# A nanobody against a Penicillium DUF124 protein

The target is a DUF124 domain-containing protein from Penicillium, and the sequence used may be just one domain of it. The binding site consists mainly of beta strands, bordered by loops. All structures here are models, and every effect on binding comes from a computed interface score rather than an experiment.

Target sequence: MPQGTGTLTSDKGRVLGQFEVEGAQYIFVGNLTGFGQSFSIPNADVTYDAADQLHKESEGFEELPMEKDQIELRLKNGVAITGGFDMPFSDSEVKKGTIVGGGGKWLKL

Starting nanobody: QVQLQESGGGLVQAGGSLRLSCAASGSTVSTAFMTWYRQAPGKQREWVATMISDDEIYYASSVEGRFTLSRDNAKNTVYLQMNSLKPEDTAVYYCNLLTGFGKYWGQGTQVTVSS

Here is the predicted structure of the unmutated complex.
């Protein structure tokens, strides 16, 4: 079950997320490596073990294969952001074997 | 009770400049996170820039170096200075205010950049 919900957008690999987690508002800011095209995820989910994992210190993503219709961003501390693209990519836009990495951090209100 | 009013949009030639304003009432901008989004017809809503504080501002790659966020706490207003405008910047621009009490949107202001 997802433990937080929101949106995620990328502009050429610069990532902004807005999530509601346990009644609080969070922003995720980060970057992607390995894939530089823009996208939007209107219904993104955040899963975690404890809310203090959503912290201001930068965390790296595990390097994972890219899919055409969805993304999984798994932070090395176990937090995962997942969701389907509003407009899935074509085969020419996402080559087989594309690996996405990078990282980011959380800002809580 | 929180209301956001965007203004400053309009028609401008490529290479020109516009300054968008987002005036808030019912909440203070100094204690909120402020984001500008934009949306062109037939396209996904795109992130433009986010202000966490006066010293912590993030820009989308497509606008960095051309757009600048600022705020005037006395007027309870956030500004988006848009320079070196391109036809690709044509969109409705929305301000989004994230507070401890909730998330709020303005109604948007149209920016049209002609070639």
């Amino acid at each position: 079950m997802p433990q937080g919900t929101g949106t995620l957008t990328s502009d050429k690999g610069r990532v902004l997320g807005q999530f509601e987690v346990e009644g609080a508002q969070y922003i995720f800011v980060g970057n992607l490596t390995g894939f530089g095209q823009s996208f939007s995820i209107p219904n993104a989910d955040v899963t975690y073990d404890a809310a203090d994992q959503l912290h201001k210190e930068s965390e790296g993503f595990e390097e994972l294969p890219m899919e055409k219709d969805q993304i999984e961003l798994r932070l090395k501390n176990g937090v995962a952001i997942t969701g389907g693209f509003d407009m899935p990519f074509s085969d020419s836009e996402v080559k087989k074997g594309t690996i996405v990495g990078g990282g980011g951090k959380w800002l809580k209100l | 009770q929180v209301q956001l009013q965007e203004s400053g949009g309009g028609l401008v030639q490529a290479g020109g400049s516009l300054r968008l304003s987002c005036a808030a009432s019912g909440s203070t901008v100094s204690t909120a996170f402020m984001t500008w989004y934009r949306q062109a017809p037939g396209k996904q809503r795109e992130w433009v820039a986010t202000m966490i504080s006066d010293d912590e501002i993030y820009y989308a790659s497509s606008v960095e170096g051309r757009f600048t966020l600022s705020r005037d706490n006395a007027k309870n207003t956030v500004y988006l200075q848009m320079n070196s405008l391109k036809p690709e910047d044509t969109a409705v621009y929305y301000c989004n205010l994230l507070t401890g009490f909730g998330k709020y949107w303005g109604q948007g202001t149209q920016v049209t950049v002609s070639s």

Numbering is sequential along each chain and follows no antibody scheme. The site includes nonpolar target residues L16, I27, V29, L107 and L109, alongside polar D11, R14, Q18 and K105. The nanobody meets it with both its framework and its three variable loops, CDR1 to CDR3. Each variant is made from the working design, the best so far, and compared with it. Substitutions are always in the nanobody.

## The loops against the target's strands

What does F33→Y in CDR1 do? The variant is far inferior by the score. The original phenylalanine lies against target I27, L107, K108 and L109, whereas the variant has no reliably predicted binding position. Tyrosine adds only a hydroxyl to the ring, and the contacts do not explain so large a drop.

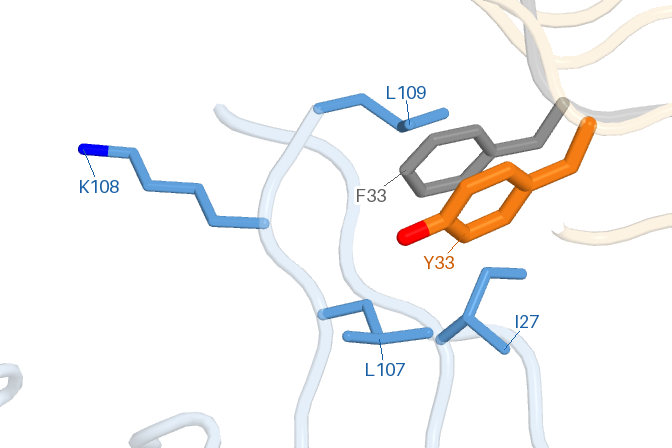
F33→Y beside target I27, L107, K108 and L109, with the old side chain gray, the new one orange and target residues blue. Throughout, dashed lines are the polar contacts of just the one model drawn; the text follows the consensus of the predictions, so the two can differ.

How does T50→F in CDR2 fare? By the score, it is inferior. Both side chains touch target L16, but the nanobody shifts. It gains contacts with target V29, R14 and D11, while its F33 leaves target L107 and K108 and its T35 loses a hydrogen bond to target Q18. The ring probably needs more room than this spot offers.

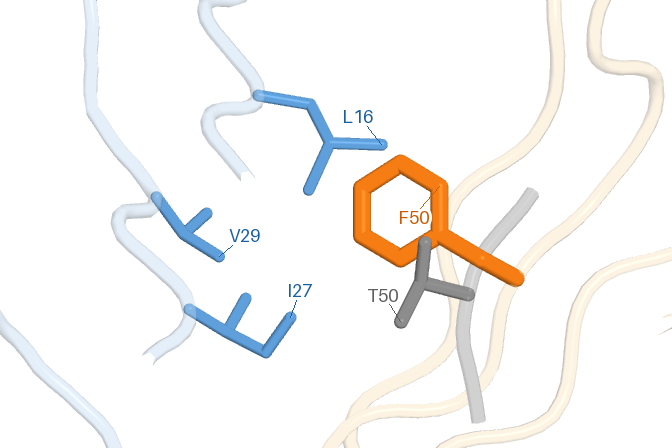
T50→F with target L16, I27 and V29.

What follows from N96→H in CDR3? The score rates this variant far inferior. Asparagine hydrogen-bonds to target Q18, and with histidine the complex cannot be modelled with confidence. Histidine can also form hydrogen bonds, but its rigid ring may be a poor substitute for an amide here.

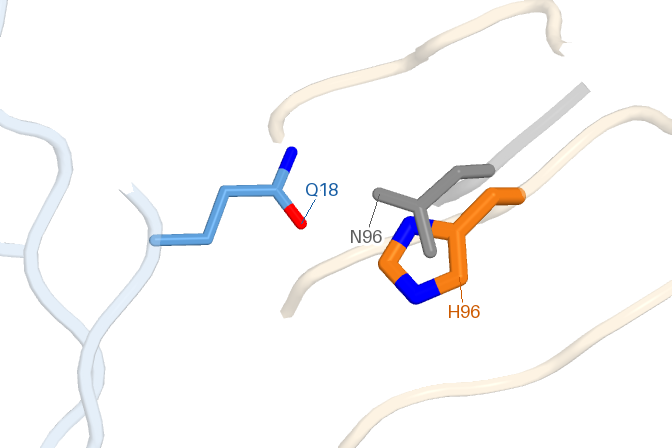
N96→H with target Q18.

What if I52→R and Y58→F in CDR2 are combined with L98→H in CDR3? The result is far inferior by the score, with no dependable pose. Originally, nanobody I52 touches target L107, nanobody Y58 touches target V29 and hydrogen-bonds to target K105, and nanobody L98 rests on target Q25, I27 and L109. The variant makes two nonpolar positions polar and removes a bonding hydroxyl, so the loss cannot be assigned to one substitution.

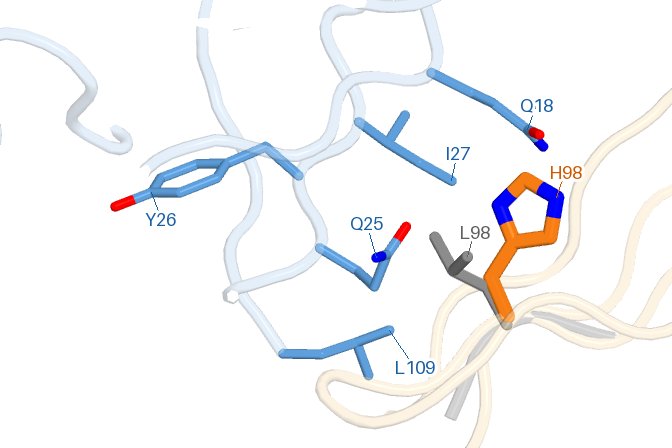
L98→H, laid onto the earlier design's pose, with target Q18, Q25, Y26, I27 and L109.

And Y58→K alone? It proves far inferior by the score. Lysine still reaches target V29, but the hydrogen bond to target K105 disappears, and neighbouring contacts rearrange, with nanobody T50 leaving target L16. Losing the ring and hydroxyl probably matters, and a positive charge near the target's lysine may add to the cost.

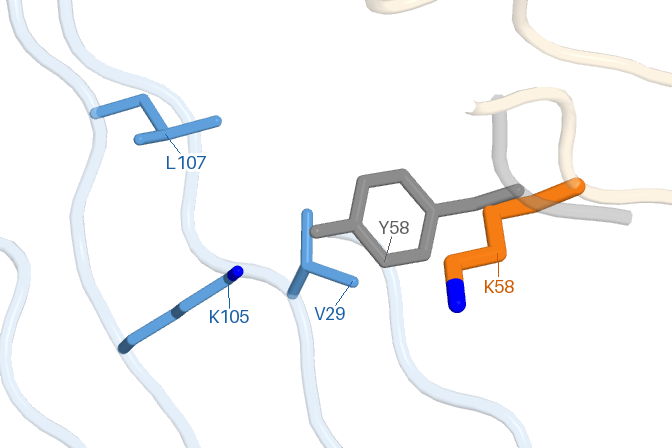
Y58→K with target V29, K105 and L107.

How do T28→R in CDR1, I52→V in CDR2 and F101→S in CDR3 fare together? This variant is superior by the score and becomes the working design. Valine keeps isoleucine's contact with target L107 using one carbon fewer. Nanobody positions 28 and 101 have no consistent contact with the target before or after. The contacts thus leave the gain unexplained, and no single substitution can take the credit.

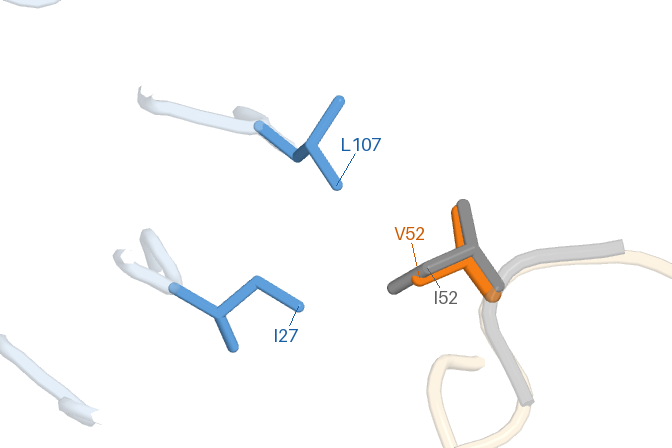
I52→V with target I27 and L107.

## CDR2 and the surroundings of target Q18

What happens with V52→R? The score finds it far inferior. Valine sits against target L107, while the arginine variant yields no trustworthy pose. A long, charged side chain probably suits this nonpolar spot badly, especially with target K105 nearby. This may also account for part of the earlier loss involving I52→R.

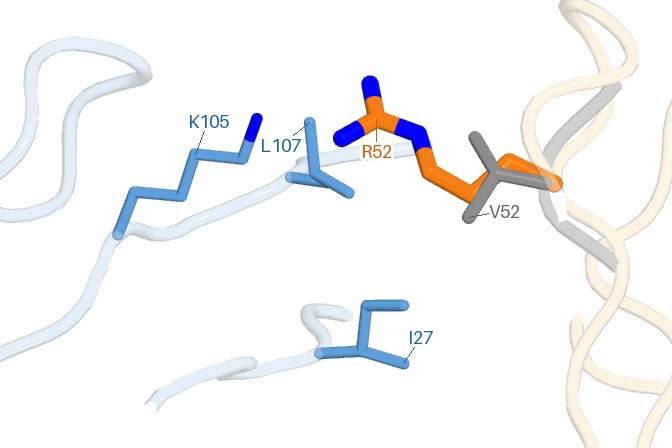
V52→R, laid onto the earlier design's pose, with target I27, K105 and L107.

What is the effect of Y58→A? This variant is far inferior by the score, and its placement is uncertain. A methyl group is unlikely to replace the ring's packing on target V29 and cannot hydrogen-bond to target K105. Since alanine adds no charge, the result suggests that tyrosine's own interactions matter.

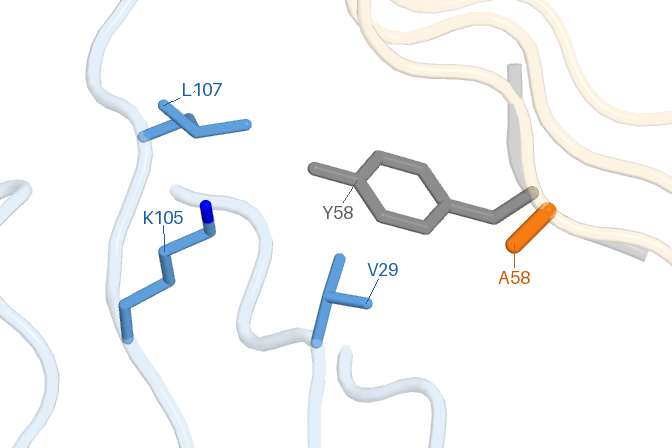
Y58→A with target V29, K105 and L107.

How does N96→E compare? By the score it is far inferior, and no convincing complex emerges. Asparagine's amide can both donate and accept hydrogen bonds, which suits its partner, target Q18. Glutamate's side chain can only accept, and its charge may be costly to bury against a neutral residue.

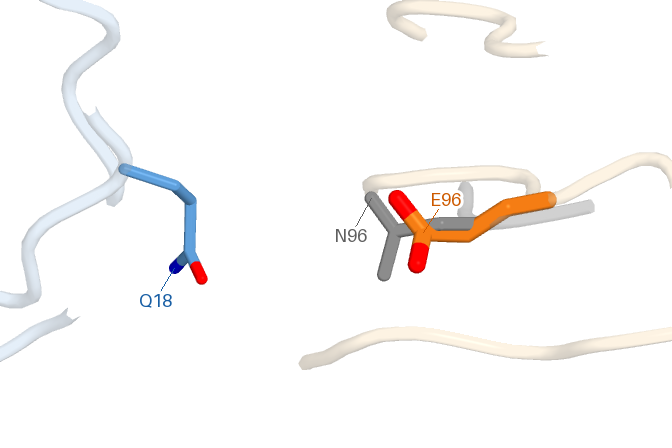
N96→E with target Q18.

What comes of T31→R and T35→A in CDR1, together with L98→I? The combination is far inferior by the score. Nanobody position 31 only grazes target L109 either way. Isoleucine keeps the contact that L98 makes with target Q18 in the working design and adds target Q25 and L109. However, alanine cannot make threonine's hydrogen bond to target Q18, and nanobody Y37 loses its bond to that residue too. Weaker polar pairing there may contribute, though no substitution is isolated.

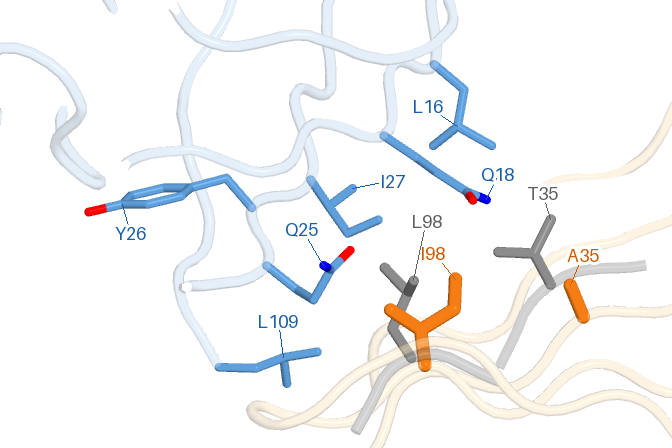
L98→I and T35→A with target L16, Q18, Q25, Y26, I27 and L109.

## CDR1, CDR3 and their neighbours

What about A32→R and F33→I in CDR1, with Y58→R? The score places this variant far below the working design, and its pose is unresolved. Nanobody A32 only brushes target L109, but the other substitutions remove the ring lying across target I27, L107, K108 and L109 and the ring beside target V29 and K105. Either removal could be responsible, as could added positive charge near the target's lysines.

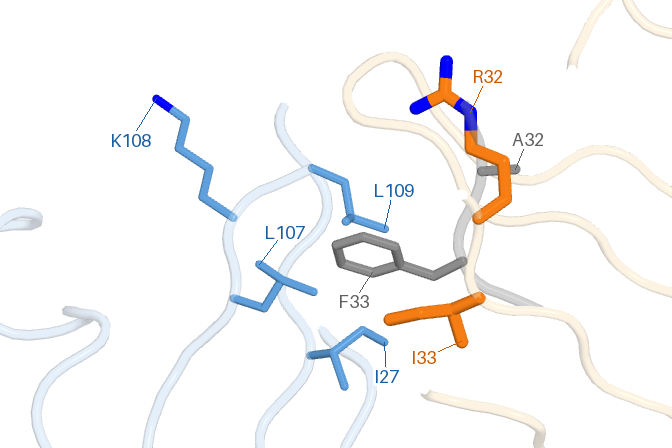
F33→I and A32→R with target I27, L107, K108 and L109.

What does F33→R do alone? It is far inferior by the score. The nanobody adopts a different pose, in which arginine hydrogen-bonds to the backbone of target K108 but lacks phenylalanine's packing on target I27, L107 and L109. The bond apparently cannot make up for that nonpolar contact.

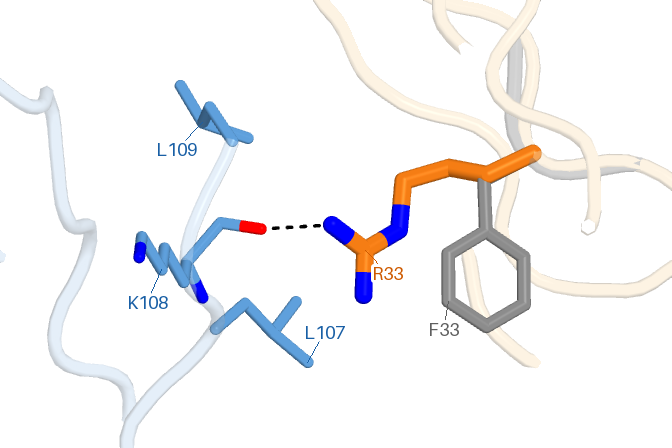
F33→R with target L107, K108 and L109, the old binder laid onto the new pose.

How does K103→D in CDR3 turn out? By the score, the variant is far inferior, with no reliable pose. The lysine makes only glancing contact with target Q18 and Q25, so lost contacts hardly explain the drop. A negative charge may be unwelcome here, or aspartate may alter the loop's shape.

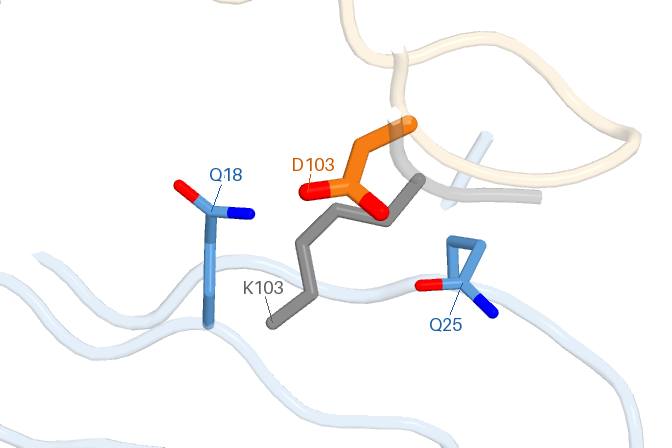
K103→D with target Q18 and Q25.

What happens when Y59→F in CDR2 joins N96→Q and G102→S in CDR3? The variant is about level by the score, so the working design stays. Nanobody position 59 bonds to target R14 through its backbone, which needs no hydroxyl, and position 102 still just skims target Q25. Glutamine retains an amide and the hydrogen bond to target Q18, which may be why it is tolerated in this combination. Nanobody G100 gains a backbone-to-backbone bond with target Q25, while nanobody T35 loses its bond to target Q18.

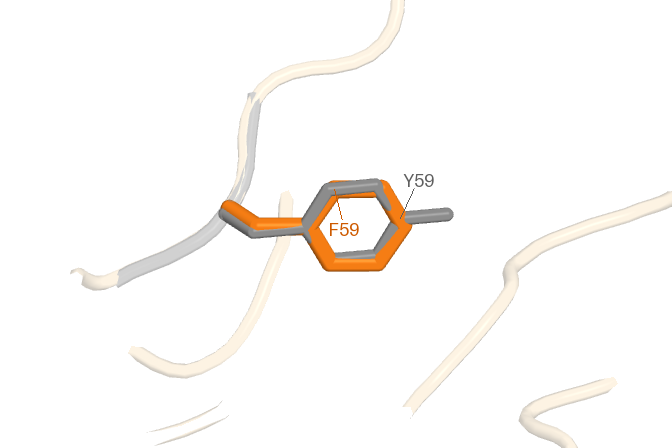
Y59→F, with no target residue close enough to be drawn.

What does T35→Q bring? The outcome is far inferior by the score. Threonine hydrogen-bonds to target Q18, and with glutamine the nanobody cannot be placed confidently. The previous variant loses that bond at little apparent cost, so crowding by the longer side chain is the likelier cause.

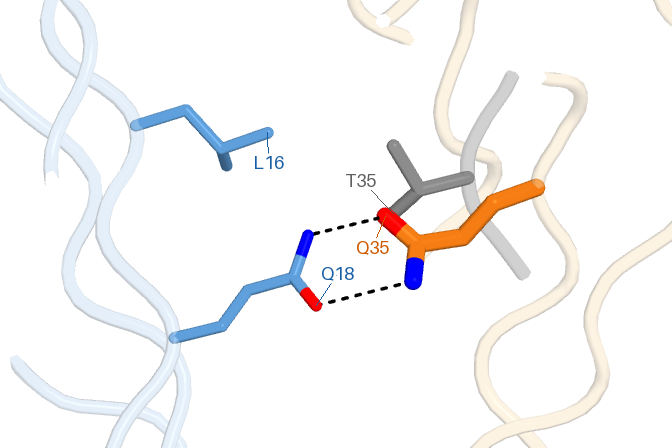
T35→Q with target L16 and Q18.

## The target's strand from K105 to L109, and the Q18 side

How does Y58→I fare? The score judges it far inferior. Isoleucine touches target V29 but cannot bond to target K105. The framework also loosens: nanobody Q44 loses its contact with target F39 and its bond to the backbone of target S40, and nanobody S61 loses its bond to target R14. Nonpolar contact alone seems insufficient at position 58.

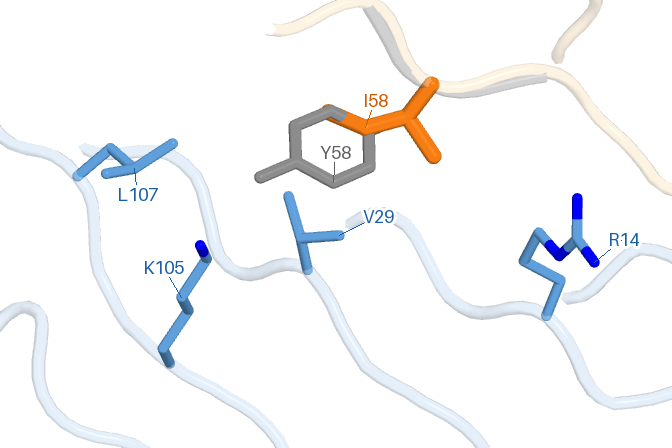
Y58→I with target R14, V29, K105 and L107.

What does F33→Y do in the present working design? Here it is superior by the score, and it is carried forward. The ring stays on target I27, L107 and L109, and a hydrogen bond to the backbone of target K108 appears, plausibly through the new hydroxyl. The same substitution is far inferior in the starting design, which lacks R28, V52 and S101. Its effect may depend on those residues or reflect variability in the prediction, and the contacts do not settle which.

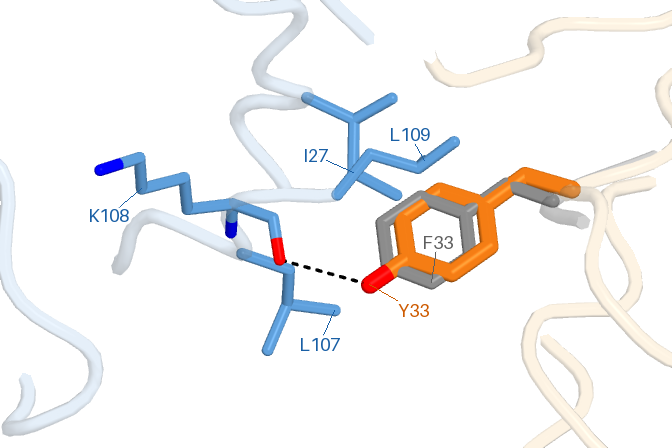
F33→Y with target I27, L107, K108 and L109.

And K103→P? This variant is superior by the score and becomes the working design. Just before the substitution, the lysine packs against target Q18 and hydrogen-bonds to it. Proline only grazes target Q18 and Q25, and nanobody T35 also loses its bond to target Q18, so the contacts do not explain the gain. Proline restricts the backbone and may steady CDR3, which would fit loop shape mattering in K103→D as well.

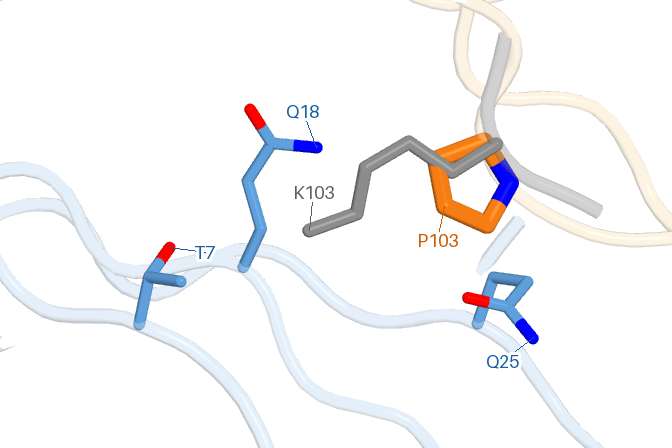
K103→P with target T7, Q18 and Q25.

What is the result of Y33→R? By the score, it is far inferior. Arginine bonds to the backbone of target K108, as tyrosine does, but the pose changes and the packing on target I27, L107 and L109 is gone. As with F33→R, the bond seems of little use without the ring.

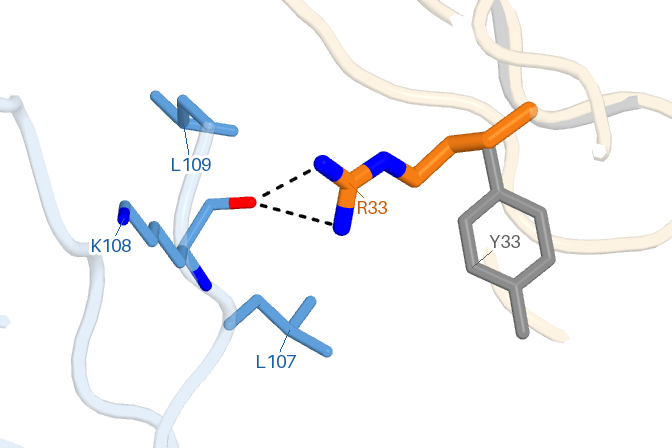
Y33→R with target L107, K108 and L109, the old binder laid onto the new pose.

## The whole interface

The best design carries T28→R, F33→Y, I52→V, F101→S and K103→P. It is far superior to the start by the score, and its interface is predicted with confidence.

Final nanobody: QVQLQESGGGLVQAGGSLRLSCAASGSRVSTAYMTWYRQAPGKQREWVATMVSDDEIYYASSVEGRFTLSRDNAKNTVYLQMNSLKPEDTAVYYCNLLTGSGPYWGQGTQVTVSS

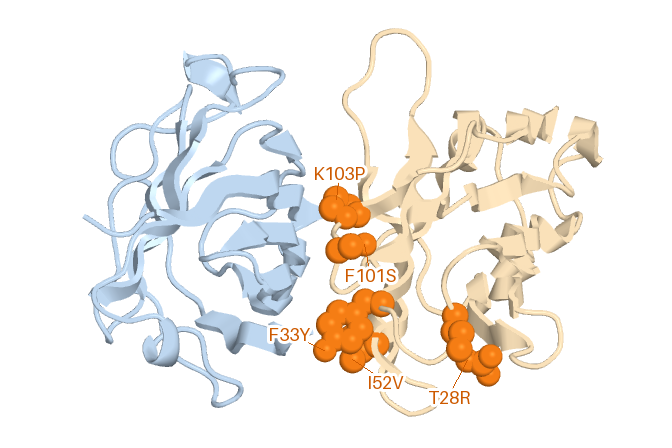
The final complex, with the target pale blue, the binder pale orange and side chains that differ from the start as orange spheres.

The predictions favor aromatic rings at nanobody positions 33 and 58. Position 33 covers target I27, L107 and L109, and in the final background tyrosine adds a bond to the backbone of target K108. Position 58 favors tyrosine, which combines packing on target V29 with a bond to target K105. Between them, position 52 suits a compact nonpolar residue against target L107.

Near target L16 and Q18, the models favor the small threonines at nanobody positions 35 and 50 and a neutral amide at 96. Proline is preferred at 103, despite making little contact.

The rest of the modelled interface rests largely on residues never varied, so their alternatives are unknown. Nanobody Y37 bonds to target Q18, W47 lies on target R14 and L16, and Q44 meets target S38 to S40, D86 and M87. Nanobody S61 and S62 bond to target D11, while nanobody E56 and E64 form salt bridges with target K105 and R14, respectively.

In the nanobody, the predictions argue against arginine at 33 or 52, lysine or aliphatic residues at 58, added bulk at 35 or 50, histidine or glutamate at 96, and aspartate at 103.